The target is sporulation protein YqfC from Eubacteriales.

Target sequence: MKKDMKDKKKEWVLGVMSSLEVPQETVLDIPIISFIGNREIAIENFISIVQYEEDIIRLNTTCGELAIEGKNLEAKSMDSEQIHIKGKIQSVSYGQKG

Starting nanobody, numbered sequentially along its chain: QVQLVESGGGLVQAGGSLRLSCAASGSISRKNLRGWYRQAPGKQRELVATINILGDTYYADSVKGRFTISRDNAKNTVYLQMNSLKPEDTAVYYCRHLGWVGGILHRYWGQGTQVTVSS

Structure prediction before any mutation:
Amino acid sequence: MKKDMKDKKKEWVLGVMSSLEVPQETVLDIPIISFIGNREIAIENFISIVQYEEDIIRLNTTCGELAIEGKNLEAKSMDSEQIHIKGKIQSVSYGQKG
Amino acid sequence: QVQLVESGGGLVQAGGSLRLSCAASGSISRKNLRGWYRQAPGKQRELVATINILGDTYYADSVKGRFTISRDNAKNTVYLQMNSLKPEDTAVYYCRHLGWVGGILHRYWGQGTQVTVSS
Repeated sequence: MKKDMKDKKKEWVLGVMSSLEVPQETVLDIPIISFIGNREIAIENFISIVQYEEDIIRLNTTCGELAIEGKNLEAKSMDSEQIHIKGKIQSVSYGQKG
Repeated sequence: QVQLVESGGGLVQAGGSLRLSCAASGSISRKNLRGWYRQAPGKQRELVATINILGDTYYADSVKGRFTISRDNAKNTVYLQMNSLKPEDTAVYYCRHLGWVGGILHRYWGQGTQVTVSS
């Protein structure tokens, strides 16, 4: 179940990346960000959490530090491969590493 | 399941240094985020610094370049080295431990240690 969904997401991303001529090795380490409206965000292939507050969650990724800003942010689930955050999402941005 | 004990606070003159320690005991998960927060009288608690198991750090702008967070995983202890202290750093300093066990977040706070910086 979880393996099948992850494999499907990888296949879709690899397909898009191939049409853009991006190396597939990069895709396997690159973060995959999914939204459900402005109320839920999932990040796959993150490296680590560096900040966790109700108004901001910061993650290290191979593409830099990913900042999720909002209100009442909470990780509803997390494993070694992905984190699912709910709340009012106001912005998502890459920044310099802290 | 996790108990936190802060130490190292005290009174110091402006320009001086202090090192805070936060020892954690109990069931320490591999996935954790440790941090220091502070609360001055009449103000809201604010983030000072965080560190994860990989050593990645984040610092509040007000302390960058003066404070250093570090960890000793063998002792389950995090430290806050505070250099070039200013009267504005006067606060109760709290350590926080966030641990994820089976994807479930567990939050723990220490009791706090007073830091007073005299002018």

Every structure and binding outcome here is a computed prediction, not a measurement.

## Design 1

Do the binder swaps Asn52→Thr and Gly103→Ile make a stronger binder, a weaker one, or no difference? A much weaker one is predicted than the starting design, which remains the baseline. Asn52 in CDR2 hydrogen-bonds to the target's Ser48 and Ile49 backbone, while Gly103 in CDR3 grazes target Ser77 and Met78. The variant cannot be placed reliably, and either swap could be responsible.

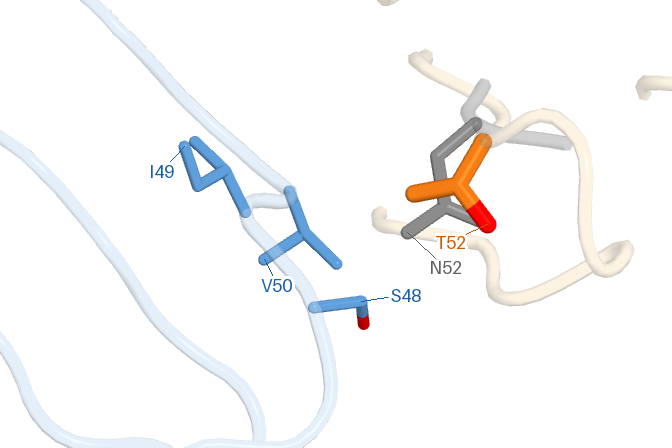
Asn52→Thr beside target Ser48, Ile49 and Val50, with the old side chain gray, the new one orange and the target blue. Dashes in these pictures mark polar contacts in a single prediction; a bond that most other predictions lack is treated as absent in the text.

## Design 2

Do Asn52→Val and Arg96→Trp weaken or strengthen the grip? They weaken it sharply in the prediction, leaving no dependable pose. In the baseline, CDR3's Arg96 forms a salt bridge with target Glu53 and hydrogen-bonds to the backbone of target Tyr52. Tryptophan lacks the charge, and valine lacks Asn52's amide, so both swaps plausibly cost polar contacts.

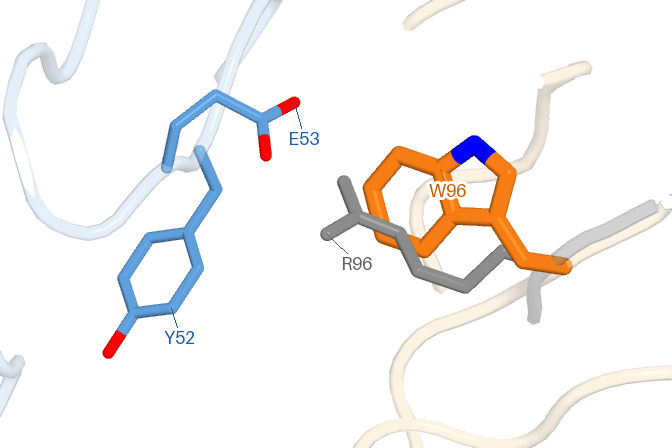
Arg96→Trp near target Tyr52 and Glu53, overlaid on the baseline pose.

## Design 3

Is the Trp100→Met variant a stronger or weaker binder than the baseline? Weaker, as modelled, and its placement is uncertain. Trp100 in CDR3 rests against target Ile49, Tyr52 and Met78. A thin, flexible methionine may cover this hydrophobic patch less well in the starting loop.

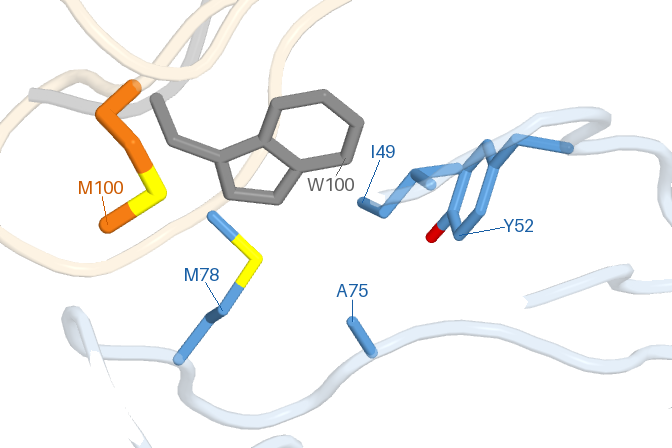
Trp100→Met with target Ile49, Tyr52, Ala75 and Met78.

## Design 4

Can Thr50→Glu with Leu105→Phe be regarded as beneficial? No, the pair is predicted to be very detrimental, with no trustworthy pose. CDR2's Thr50 hydrogen-bonds to the backbone of target Val50, and CDR3's Leu105 leans on target Tyr52. Both replacements are larger and might crowd the interface, but their effects cannot be separated.

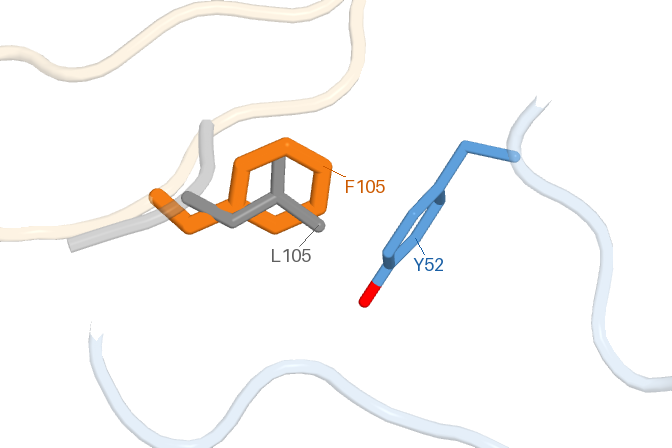
Leu105→Phe beside target Tyr52, overlaid on the baseline pose.

## Design 5

How does Trp100→Tyr affect binding? Predicted binding is impaired, and no reliable pose emerges. Tyrosine keeps an aromatic ring but offers less surface to target Ile49, Tyr52 and Met78. With the rest of this CDR3 unchanged, tryptophan's breadth seems to matter.

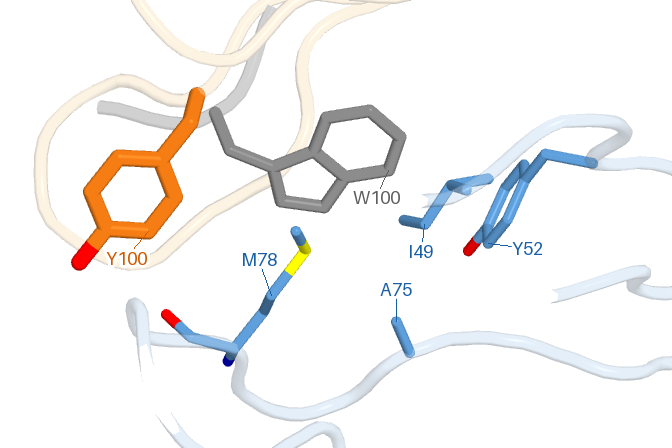
Trp100→Tyr near target Ile49, Tyr52, Ala75 and Met78, overlaid on the baseline pose.

## Design 6

Does the variant with Arg96→Gln and Gly103→Glu retain, exceed or fall short of baseline binding? It is expected to fall short, and its position is unresolved. Glutamine cannot reproduce Arg96's salt bridge to target Glu53, while glutamate adds bulk and charge near target Met78. Either could hurt.

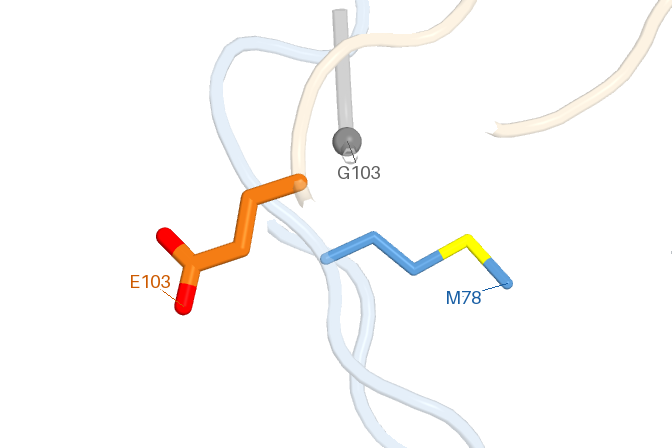
Gly103→Glu beside target Met78.

## Design 7

Do Lys31→Asn and Leu105→Pro yield a stronger binder, a weaker one, or no change? A stronger one is predicted, and it becomes the baseline. In CDR1, Lys31 lay against target Ser80, whereas Asn31 only brushes target Met78. Pro105 keeps leucine's contact with target Tyr52, which the binder's Arg107 now also meets, and Gly103 gains a backbone-to-backbone hydrogen bond with target Met78. Proline may favor a loop shape that allows this bond, though neither swap is tested alone.

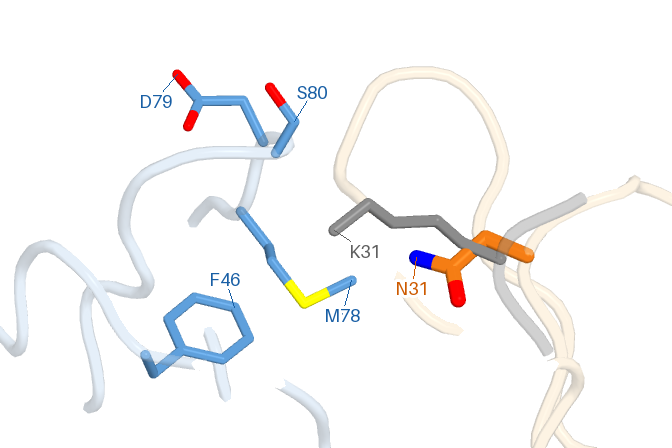
Lys31→Asn with target Phe46, Met78, Asp79 and Ser80.

## Design 8

Does Asn52→Lys tighten or loosen the grip? It loosens the modelled grip greatly, and the binder has no convincing placement. Asparagine's short amide can both donate and accept hydrogen bonds, which suits target Ser48 and the Ile49 backbone. A long, charged lysine probably cannot match that geometry.

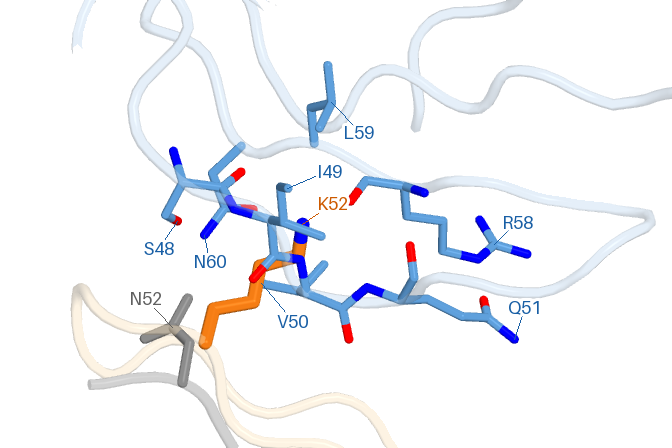
Asn52→Lys near target Ser48, Ile49, Val50 and Asn60, overlaid on the baseline pose.

## Design 9

Is the variant with Trp100→Tyr and Arg107→Val stronger or weaker than the baseline? Stronger, by prediction, so both swaps carry forward. Trp100 covered target Ile49, Tyr52, Ala75 and Met78; Tyr100 sits against Met78 and Asp79. Val107 largely gives up arginine's contact with target Tyr52, but the binder's Arg96 now presses against that residue, and Pro105 shifts from it to target Ala75 and Met78.

Tyrosine alone was unfavorable in design 5, so its effect seems to depend on its surroundings, although the gain could come from valine.

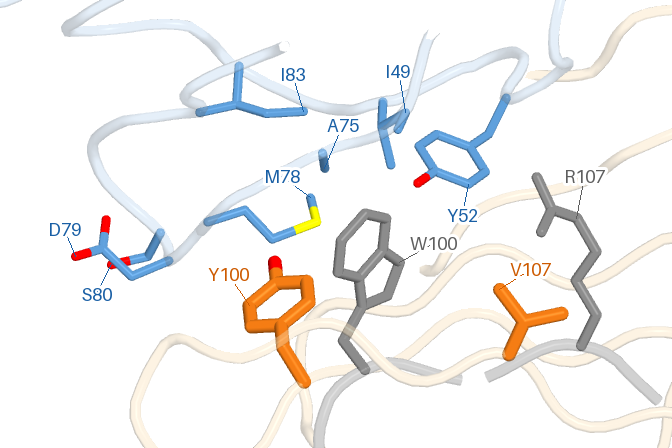
Trp100→Tyr and Arg107→Val with target Ile49, Tyr52, Ala75, Met78 and Asp79.

## Design 10

Are Asp56→Gln and Tyr100→Phe good for engaging the target? No, they are computed to be detrimental. CDR2's Asp56 hydrogen-bonds to target Ser48 and Asn60; glutamine keeps the Ser48 bond but merely rests on Asn60. Phe100 holds target Met78 and loses Asp79. The binder's Arg96 also stops pressing on target Tyr52, and Pro105 leaves Met78. The missing hydrogen bond is a plausible cause, but it is not isolated.

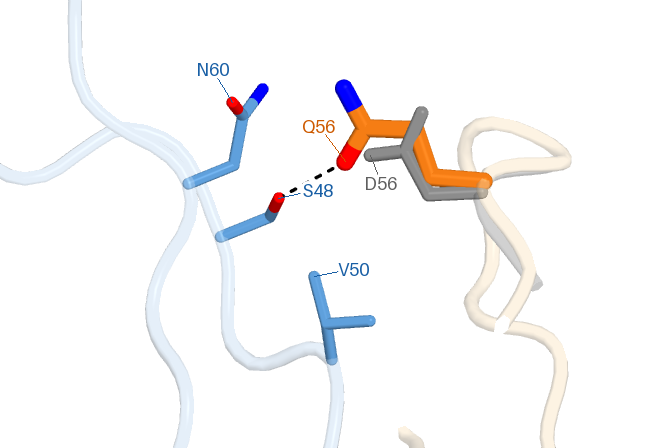
Asp56→Gln with target Ser48, Val50 and Asn60.

## Design 11

What is the binding outcome of Tyr58→Asn? Predicted binding is about unchanged, and the baseline keeps tyrosine. This CDR2 ring lies against target Gln51 and Arg58, whereas asparagine hydrogen-bonds to Gln51. The binder also gains contacts from Leu54 to target Ser48 and from Pro105 to target Lys76. These gains may offset the loss of the ring.

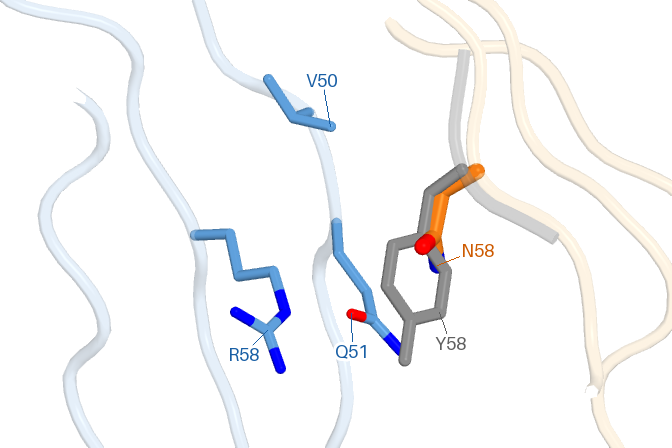
Tyr58→Asn with target Val50, Gln51 and Arg58.

## Design 12

With Asn31→Phe and Val107→Glu, is baseline binding retained, exceeded or missed? It is missed by a wide margin in the prediction, with no credible pose. Asn31 only skims target Ser80, and Val107 only skims target Tyr52, so lost contacts hardly explain the drop. The added bulk or charge may be unwelcome.

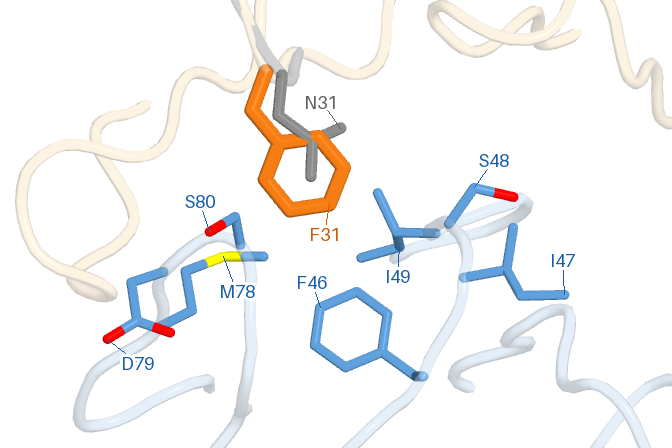
Asn31→Phe near target Phe46, Met78, Asp79 and Ser80, overlaid on the baseline pose.

## Design 13

Where do Asn52→Thr and Asp56→His belong: stronger, weaker or unchanged? Much weaker, as predicted, and the variant cannot be docked with confidence. Both original residues hydrogen-bond to target Ser48, with Asn52 also reaching the Ile49 backbone and Asp56 reaching Asn60. Changing both probably dismantles this polar network.

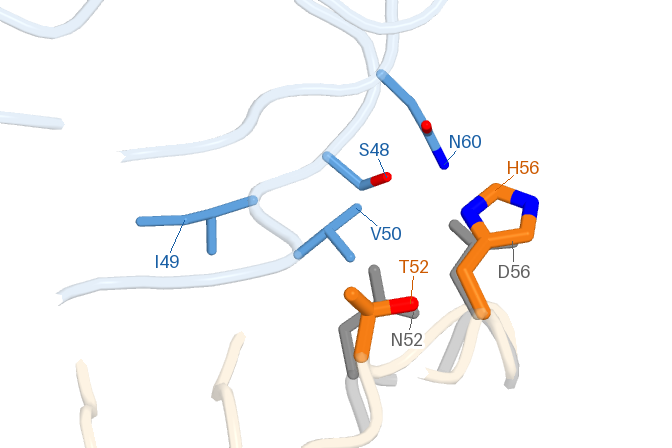
Asn52→Thr and Asp56→His near target Ser48, Ile49, Val50 and Asn60, overlaid on the baseline pose.

## Design 14

Does Tyr100→Ile weaken or strengthen the hold on the target? Neither, the modelled hold is essentially the same, and tyrosine stays. Isoleucine keeps the contact with target Met78 but not Asp79, and the binder's Pro105 loses Met78. In this version of CDR3, a hydrophobic side chain against Met78 appears sufficient, even without a ring.

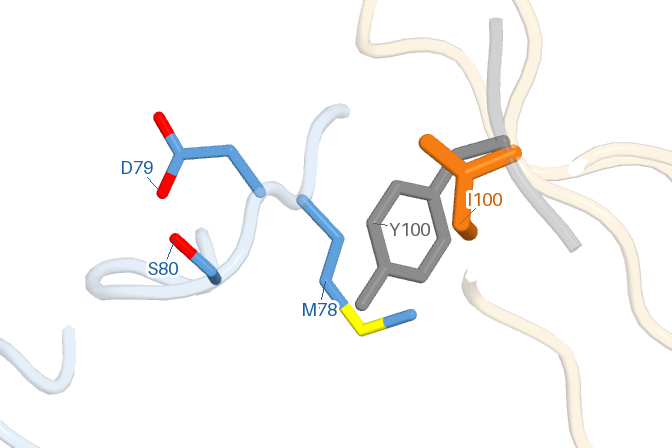
Tyr100→Ile with target Met78, Asp79 and Ser80.

## Design 15

Is the variant with Arg96→Gly and Tyr100→Phe a stronger or weaker binder? Far weaker than the baseline, according to the prediction. Glycine makes no lasting contact, giving up the salt bridge to target Glu53 and both the hydrogen bond and packing with target Tyr52. Phe100 keeps target Met78 but loses Asp79, and Pro105 leaves Met78. Design 14 tolerates those latter losses, which suggests, without proving, that removing arginine is the main cost.

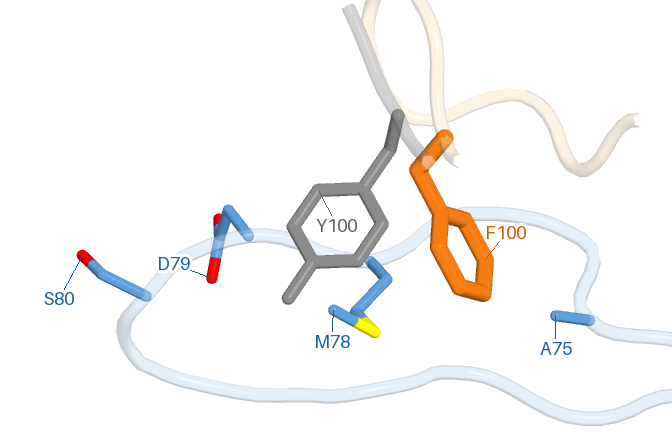
Tyr100→Phe with target Ala75, Met78, Asp79 and Ser80.

## Design 16

Can Ile104→Pro be considered beneficial? Yes, the predicted benefit is large, and this becomes the baseline. Ile104 in CDR3 hardly reaches target Met78, whereas proline nestles against target Lys76. The binder's Gly102 gains a backbone-to-backbone hydrogen bond with target Met78, and Tyr100 picks up target Ile49, although Pro105 loses Met78. Proline restricts the backbone, so it may hold the loop in a shape that pairs well with this target strand.

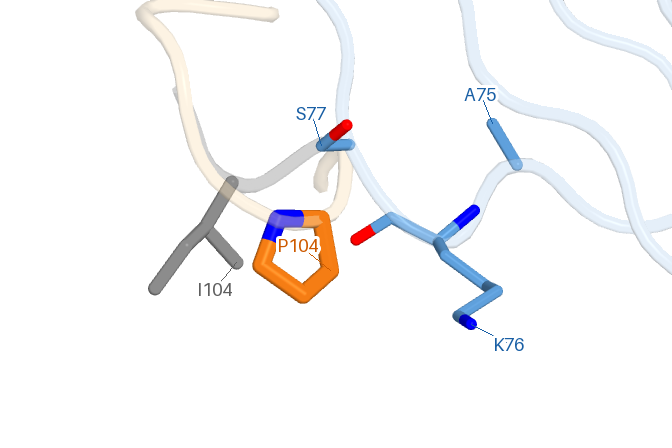
Ile104→Pro with target Ala75, Lys76 and Ser77.

## Design 17

What does Val101→Asp do to binding? Predicted binding stays about the same, and the baseline keeps valine. Either side chain at this CDR3 position only grazes target Met78 and Asp79, which probably explains why adding a charge matters so little.

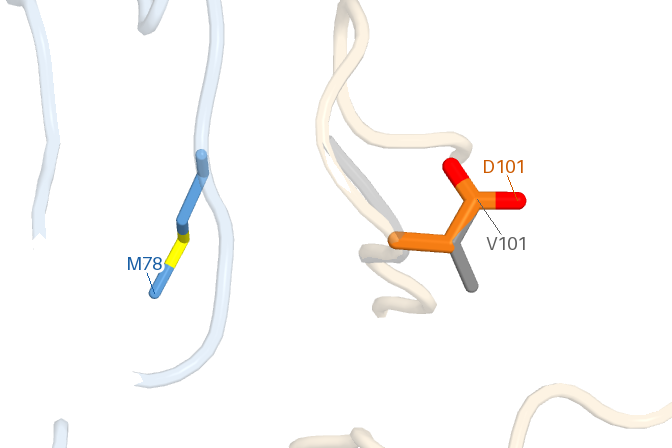
Val101→Asp beside target Met78.

## Design 18

Does the variant with Leu54→Lys and Gly103→Asn match, exceed or fall short of the baseline? It falls far short in the prediction. Lys54 keeps leucine's contact with target Ser48 and adds Ile47, and Pro105 regains target Met78. Asn103, however, loses glycine's backbone hydrogen bond with Met78 and only brushes target Lys76, Ser77 and Met78. The loop may need a backbone shape that glycine adopts easily, though lysine could share the blame.

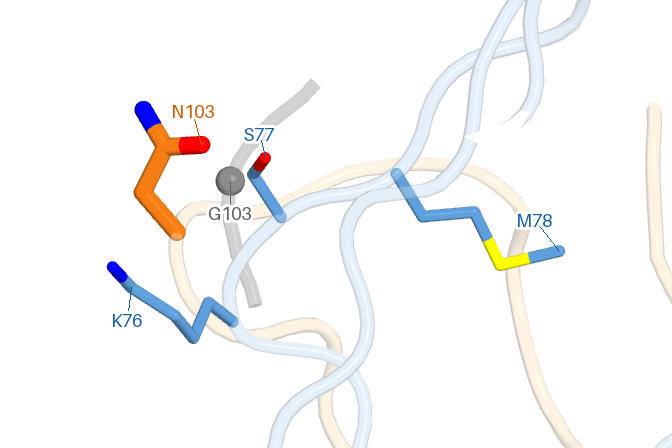
Gly103→Asn with target Lys76, Ser77 and Met78.

## What does this target want from a binder?

Design 16 is the best overall, with a confidently modelled interface and far stronger predicted binding than the start. It carries Lys31→Asn, Trp100→Tyr, Ile104→Pro, Leu105→Pro and Arg107→Val.

Final sequence: QVQLVESGGGLVQAGGSLRLSCAASGSISRNNLRGWYRQAPGKQRELVATINILGDTYYADSVKGRFTISRDNAKNTVYLQMNSLKPEDTAVYYCRHLGYVGGPPHVYWGQGTQVTVSS

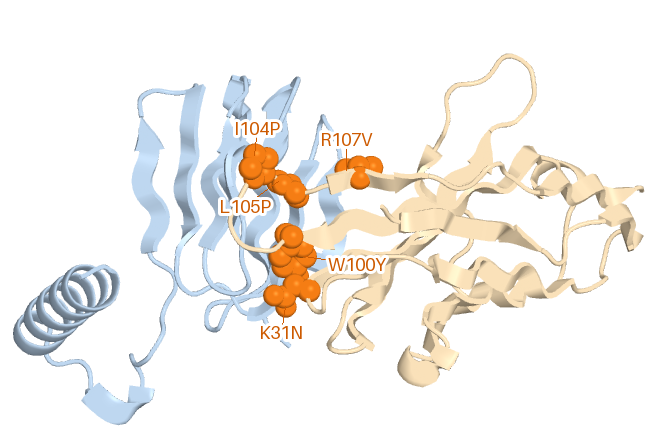
The final complex, with the target pale blue, the binder pale orange and the changed side chains as orange spheres.

Along the target strand from Ser48 to Glu53, the predictions favor well-fitted polar side chains. The binder's Asn52 and Asp56 hydrogen-bond around target Ser48, Thr50 bonds to the target Val50 backbone, and Arg96 pairs with target Glu53. Every design that changes one of these is predicted to bind more weakly, though only Asn52 is tested alone. The binder's Leu33, Tyr37, Leu47 and Leu98 also line this strand but are never varied.

From target Ala75 to Met78, the predictions favor a CDR3 with Gly102 and Gly103 for backbone hydrogen bonds, followed by Pro104 and Pro105. Position 100 suits a hydrophobic side chain against target Met78, with the preferred size depending on the surrounding loop. Binder positions 58 and 101 each tolerate the small polar side chain tried there. The predictions argue against replacing Asn52, removing Arg96's charge or adding a side chain at Gly103.